Designing a minibinder against an IrrE N-terminal-like domain-containing protein

The target was an IrrE N-terminal-like domain-containing protein from Gammaproteobacteria.

Target sequence: MAFLKNKERFSQELDEQAFALSSVDELIDFAKQRQIVTSPLDVSRLTKELGITMRMLPMEGEESGCLKQSKDGSWIMTVNSLHHPHRQRFTIAHELAHYVKHTIHTKEFVDKAFFRDGKINQMESEANRFAAELLMPEDEFKRFVCETSKKVMDIASYFQVSSMAVRIRAKQLGYSGHDI

Starting binder sequence: GLTREDVERFKEDLLEYYRRKGIASERELRHLRRLYAELKEYVSDDDADEAIEAYRDVAREFVYTVKRRRALQ

Every structure, and every gain, loss or lack of change in binding, was estimated by computation rather than measured.

1. The swap E61D was made in helix 3 of the starting binder, where E61 lay against target S162 and hydrogen-bonded to target S163, including its backbone. Predicted affinity rose, and this variant became the template, the best design so far and the base for further swaps. D61 only grazed S162 and gave up the bonds to S163, while binder R68 gained a hydrogen bond to the backbone of target L82. That distant bond may have helped, but the local contacts showed no advantage for aspartate itself.

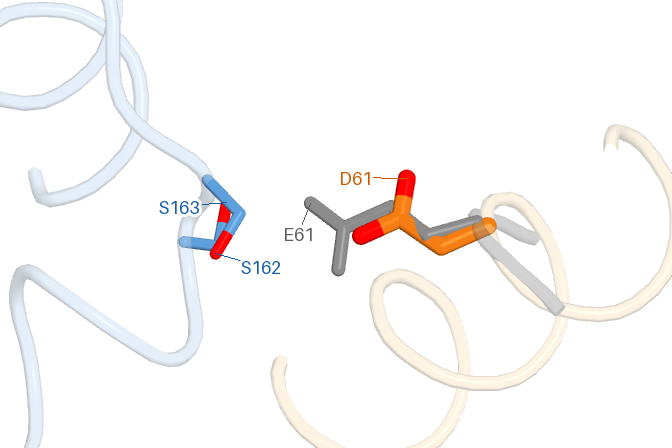
E61D is shown beside target S162 and S163, with the old side chain in gray, the new one in orange and the target residues in blue. In every panel, a dashed line is a polar contact in that particular model; the text follows the consensus of the predictions, so the two can differ.

2. In helix 2, H31Y replaced a histidine that rested against target E62. The swap was predicted to diminish binding, so H31 stayed. Y31 kept the contact with E62 and added a hydrogen bond to target R87, and binder T65 settled against target L82. These additions did not explain the decline. One possibility is that the larger ring shielded charged groups from water at a cost the new bond could not repay.

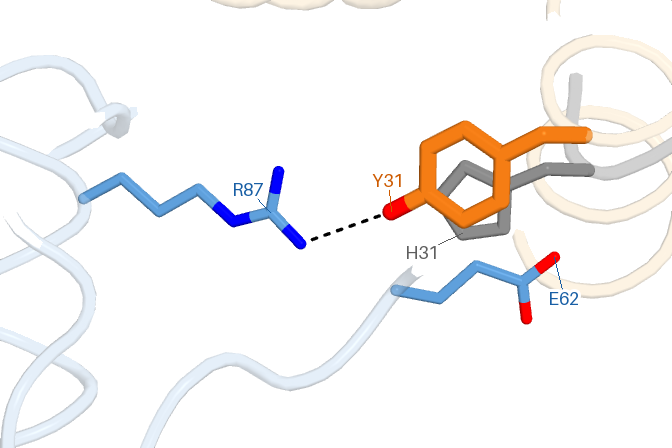
H31Y is shown with target E62 and R87.

3. E50D shortened a helix 3 side chain that formed a salt bridge with target R167. This was predicted to boost binding, and D50 joined D61 in the template. The aspartate preserved the bridge, although binder D57 lost its own bridge to the same arginine. With one less methylene, aspartate has less freedom to lose on binding, which may have made it the more economical partner for R167.

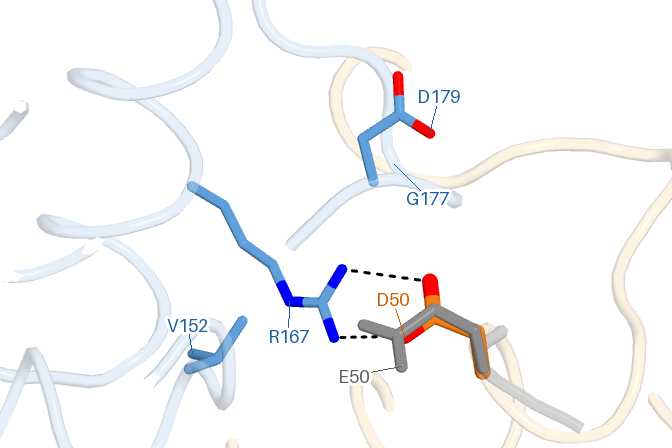
E50D is shown among target V152, R167, G177 and D179.

4. Farther along helix 3, R69H changed an arginine that leaned on target L82. Predicted affinity fell sharply, and the template kept R69. H69 still touched L82, so that contact did not account for the loss. Histidine is shorter than arginine and usually uncharged, which suggested that reach or positive charge mattered here.

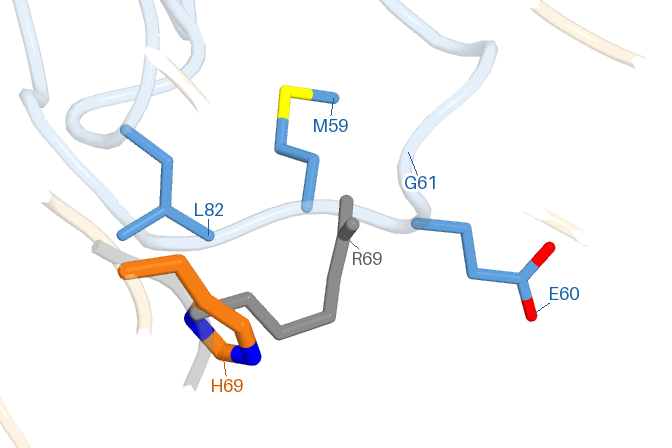
R69H is shown near target M59, E60, G61 and L82.

5. D47E lengthened an acidic residue in a binder loop, where it sat against target H178. The variant was set aside after a large drop in predicted affinity. E47 had nevertheless stayed against H178 and formed a hydrogen bond with it. The contacts offered no clear cause, though the longer side chain may have suited the loop less well. Aspartate often stabilizes turns in ways that glutamate cannot.

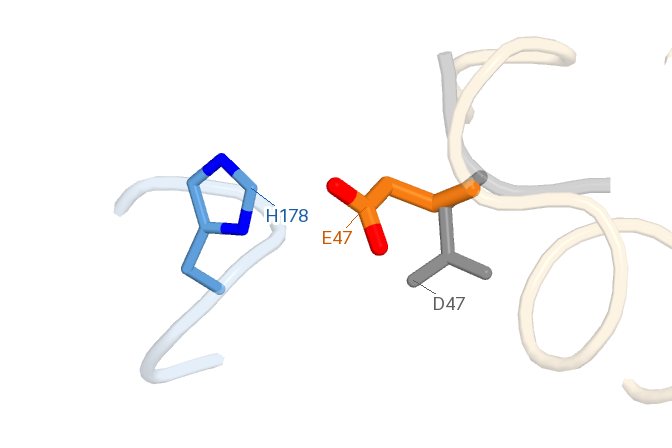
D47E is shown next to target H178.

6. A54G removed the methyl group with which this helix 3 position met target R167. Predicted binding was essentially unchanged, and alanine was retained. G54 scarcely reached R167, but binder D50 gained a backbone hydrogen bond to that arginine and a contact with target H178. The methyl group appeared dispensable, perhaps because the gains at D50 offset its loss.

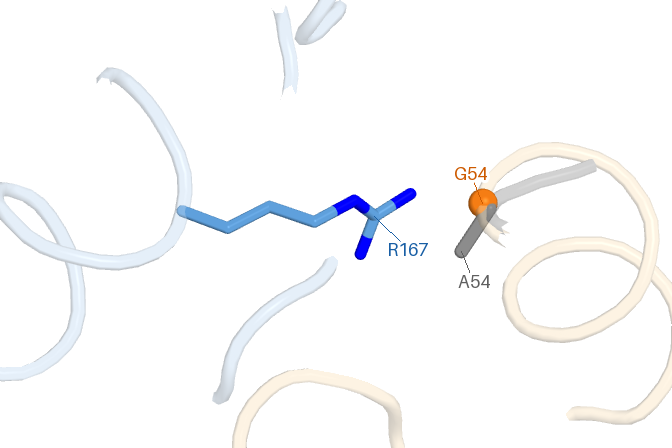
A54G is shown with target R167.

7. Y17E exchanged an aromatic residue for an acidic one in helix 1, where the tyrosine had no lasting contact with the target. Predicted affinity rose, and E17 was carried forward with D50 and D61. The glutamate made no lasting contact either, so the interface did not explain the gain. An indirect effect on the binder's fold or overall charge was plausible.

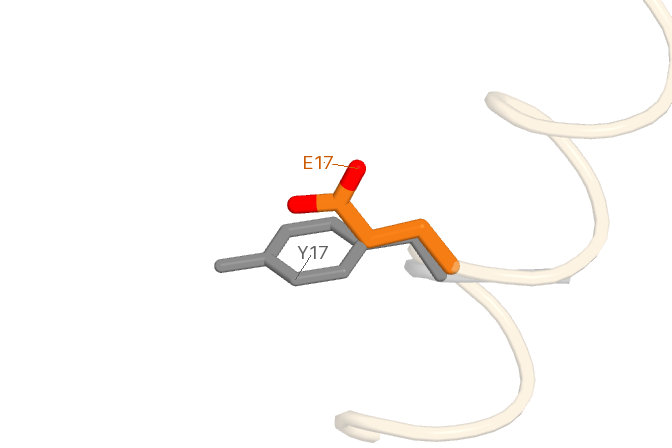
Y17E is shown with no target residue near enough to be drawn.

8. With Y64Q, helix 3 exchanged the ring that lay against target H83 and H84 for an amide. The swap was predicted to diminish binding greatly and was not kept. Q64 found no stable partner on the target. Elsewhere, binder H31 lost its hydrogen bond to target E62, binder D57 its packing against target S163, and binder R68 its hydrogen bond to the backbone of target S81. Such scattered losses suggested that the broad tyrosine ring helped seat the whole binder.

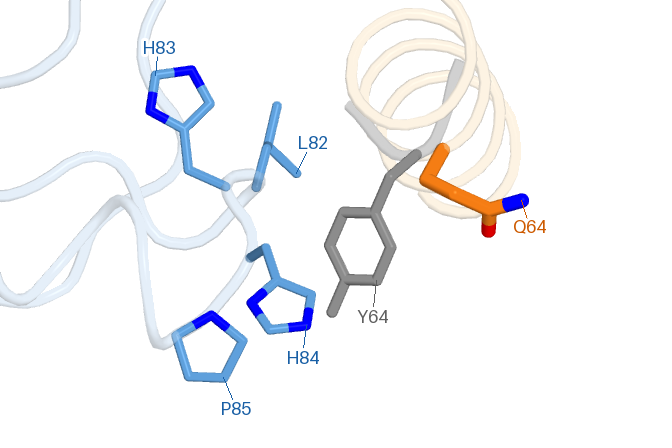
Y64Q is shown beside target L82, H83, H84 and P85.

9. D47S put a small, neutral side chain in place of the loop aspartate, which in this template only brushed target H178. Predicted affinity fell, and D47 remained. S47 made fuller contact with H178, so, as with glutamate, closer engagement of that histidine brought no benefit. Glutamate had kept the charge and serine the short reach, suggesting that the position needed both together.

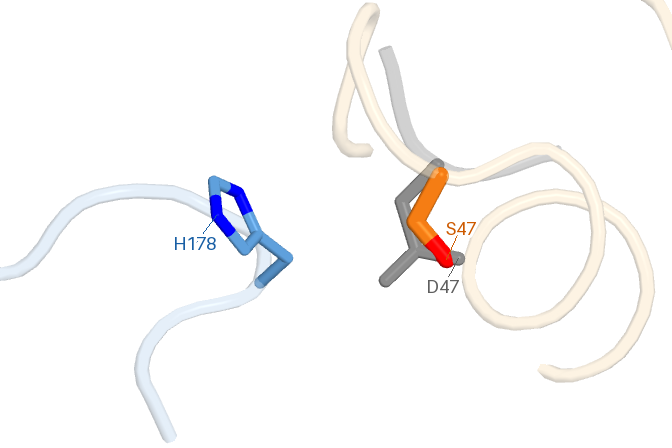
D47S is shown next to target H178.

10. E53W introduced a large aromatic side chain into helix 3, where the glutamate made glancing contact with target M153. The variant was predicted to bind more weakly and was dropped. W53 formed no persistent contact with the target, although binder T65 came to rest on target L82. The swap probably traded a well-hydrated, helix-friendly residue for hydrophobic surface that the nearby methionine did not cover.

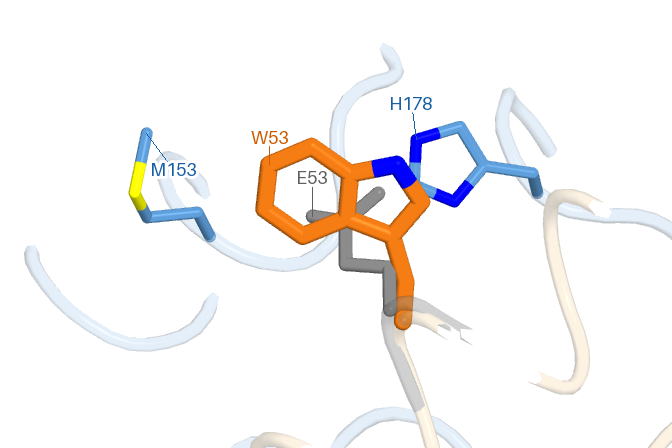
E53W is shown with target M153 and H178.

11. A54P placed proline at the helix 3 alanine that abutted target R167. Predicted affinity fell steeply, leaving the template as it was. P54 still met R167, and salt bridges appeared from binder D57 to R167 and from binder R69 to target E62. However, helix 2 lost the H31 hydrogen bond and R34 salt bridge to target E62, along with the E41 salt bridge to target K171. Proline lacks the backbone hydrogen that a regular helix needs, so it may have bent helix 3 and displaced helix 2.

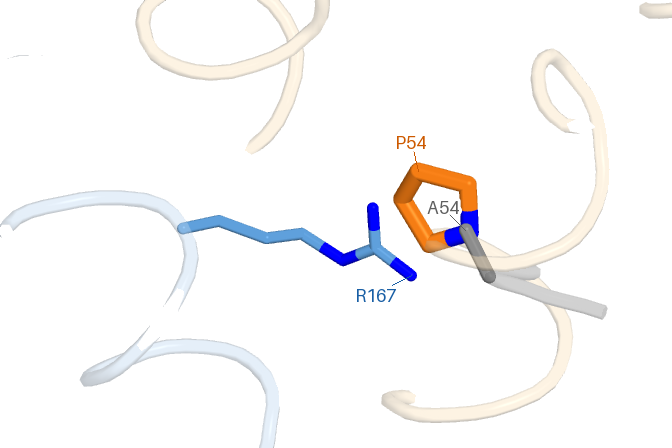
A54P is shown beside target R167.

12. A54L put a branched hydrophobic side chain in place of the same alanine, again facing target R167. This was predicted to diminish binding severely, and A54 stayed. L54 maintained the contact with R167, and no other change in contacts explained the result. Since glycine had been tolerated while proline and leucine had not, the likeliest reading was that only a very small residue fitted comfortably.

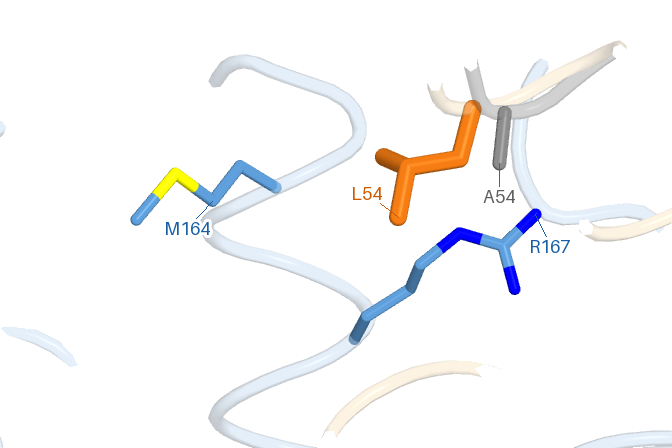
A54L is shown with target M164 and R167.

13. D50E restored the starting glutamate where the template's aspartate formed a salt bridge with target R167. Predicted affinity fell, so D50 was kept. E50 lay against target H178 and no longer bridged to R167, which paired with binder D57 instead. Binder T65 also picked up a contact with target L82. The swaps in both directions thus agreed, suggesting that the shorter acid placed its charge better for R167.

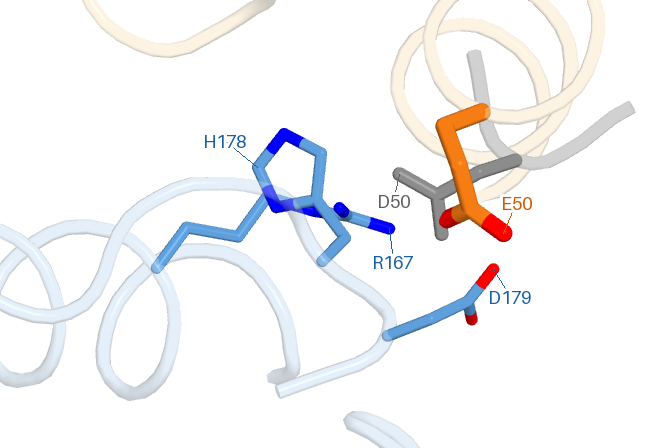
D50E is shown among target R167, H178 and D179.

14. D57F replaced a helix 3 aspartate that both touched and hydrogen-bonded to target S163. A large loss of predicted affinity ruled the variant out. F57 made contact with target M153 and S163, but the hydrogen bond was gone. A phenyl ring cannot replace a carboxylate as a partner for serine, and the added hydrophobic contact apparently did not make up for the lost polarity or the extra bulk.

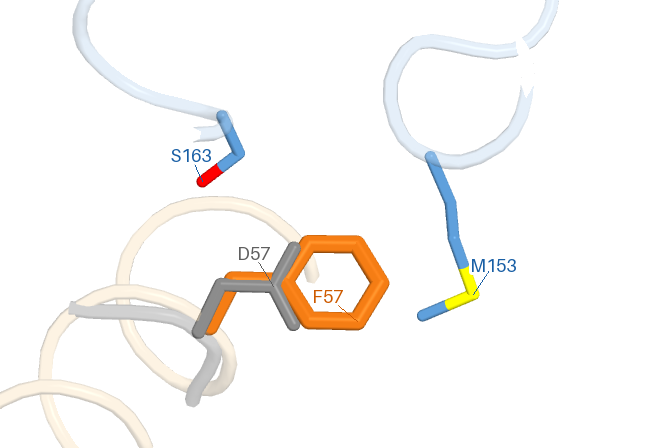
D57F is shown beside target M153 and S163.

15. In helix 2, E38D shortened a glutamate that only skimmed target M164. Predicted affinity held about level, and the template kept E38. D38 was just as marginal a partner for M164, while binder H31 lost its hydrogen bond to target E62. Neither the length of this acid nor that hydrogen bond seemed decisive.

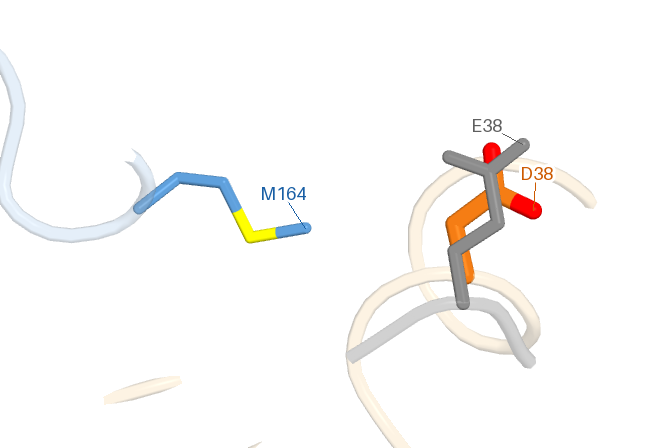
E38D is shown next to target M164.

16. D61E returned glutamate to a position where aspartate by now formed a salt bridge with target R87. The effect on predicted binding was negligible, and D61 stayed. E61 made the same bridge, and binder T65 gained a contact with target L82. Either acid could apparently serve R87, so the earlier benefit of E61D probably depended on the surrounding sequence and the way the starting binder sat on the target.

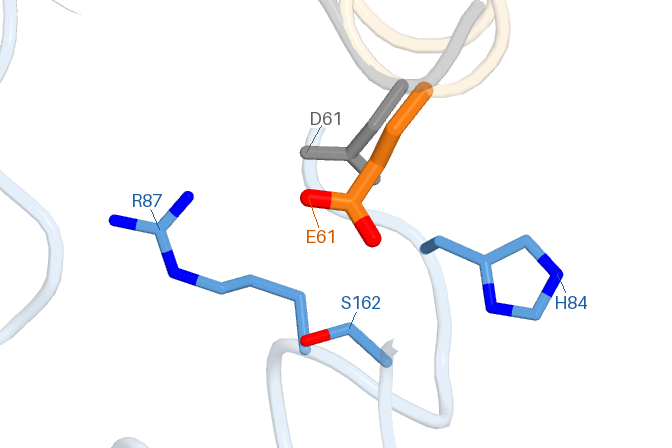
D61E is shown with target H84, R87 and S162.

17. Y42M changed a helix 2 tyrosine that nestled against target R167, I168 and K171 and made a backbone hydrogen bond to R167. The swap was predicted to diminish binding markedly and was discarded. M42 still reached I168 and K171 but lost both interactions with R167, and binder E41 lost its salt bridge to K171. The flat, rigid ring probably spanned this patch and steadied its neighbor in a way that slender, flexible methionine could not.

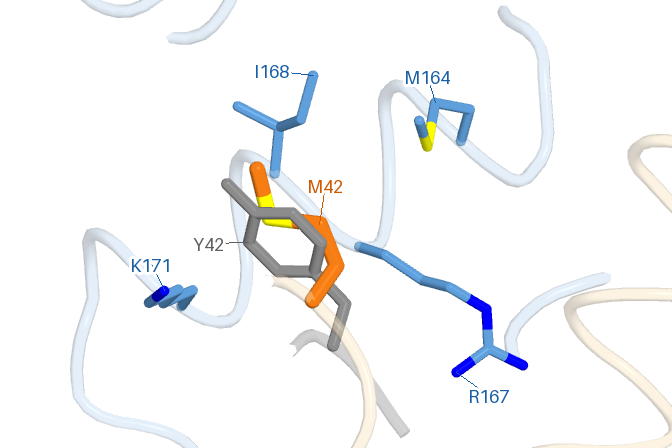
Y42M is shown among target M164, R167, I168 and K171.

18. R34K exchanged one positive side chain for another in helix 2, where the arginine formed a salt bridge with target E62. Predicted affinity barely moved, and R34 was retained. K34 had no sustained contact with the target. The bridge therefore seemed to contribute little, as often happens when water can satisfy both charges nearly as well.

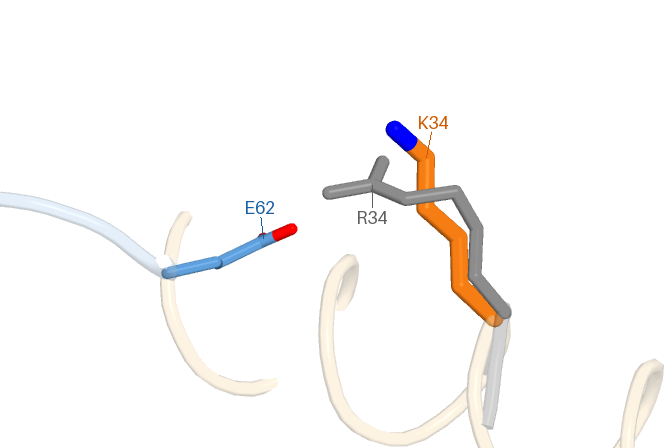
R34K is shown beside target E62.

The best design overall was Y17E+E50D+E61D. It was predicted to bind far better than the starting binder, and its interface was modelled with confidence.

Final binder sequence: GLTREDVERFKEDLLEEYRRKGIASERELRHLRRLYAELKEYVSDDDADDAIEAYRDVARDFVYTVKRRRALQ

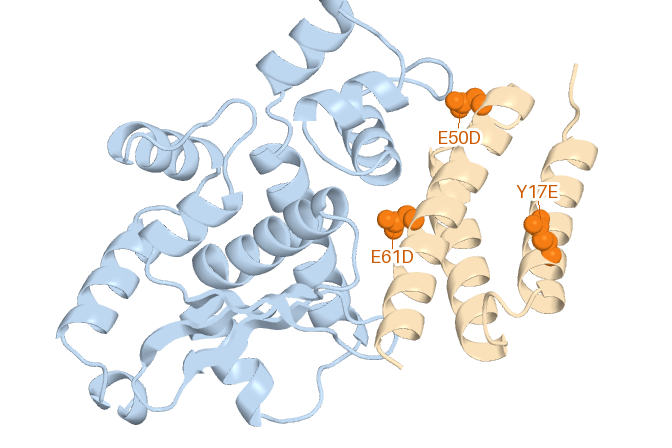
The whole final complex is shown with the target in pale blue, the binder in pale orange and the side chains that differ from the start as orange spheres.

For this target, the predictions favored a binder with two aromatic anchors: Y42 in helix 2 against target R167, I168 and K171, and Y64 in helix 3 against target H83 and H84. Along helix 3, they favored a short acid at position 50 for target R167, a very small residue at 54, a hydrogen-bonding aspartate at 57 for target S163, and either acid at 61 for target R87.

Near the binder's C-terminus, R68, R69 and L72 gathered around target L82, with R68 hydrogen-bonding to the target backbone at S81 and L82, and R69 at G61. Arginine was strongly preferred to histidine at 69, while positions 68 and 72 went untested. The predictions also favored aspartate at loop position 47 and glutamate over tyrosine at 17, possibly for indirect reasons, and they tolerated charge-preserving swaps at 34 and 38.

They argued against removing either anchoring ring, placing proline or bulk at 54, and introducing large aromatic residues at 31, 53 or 57. Extra contacts alone were a poor guide, since several variants gained them while predicted affinity fell.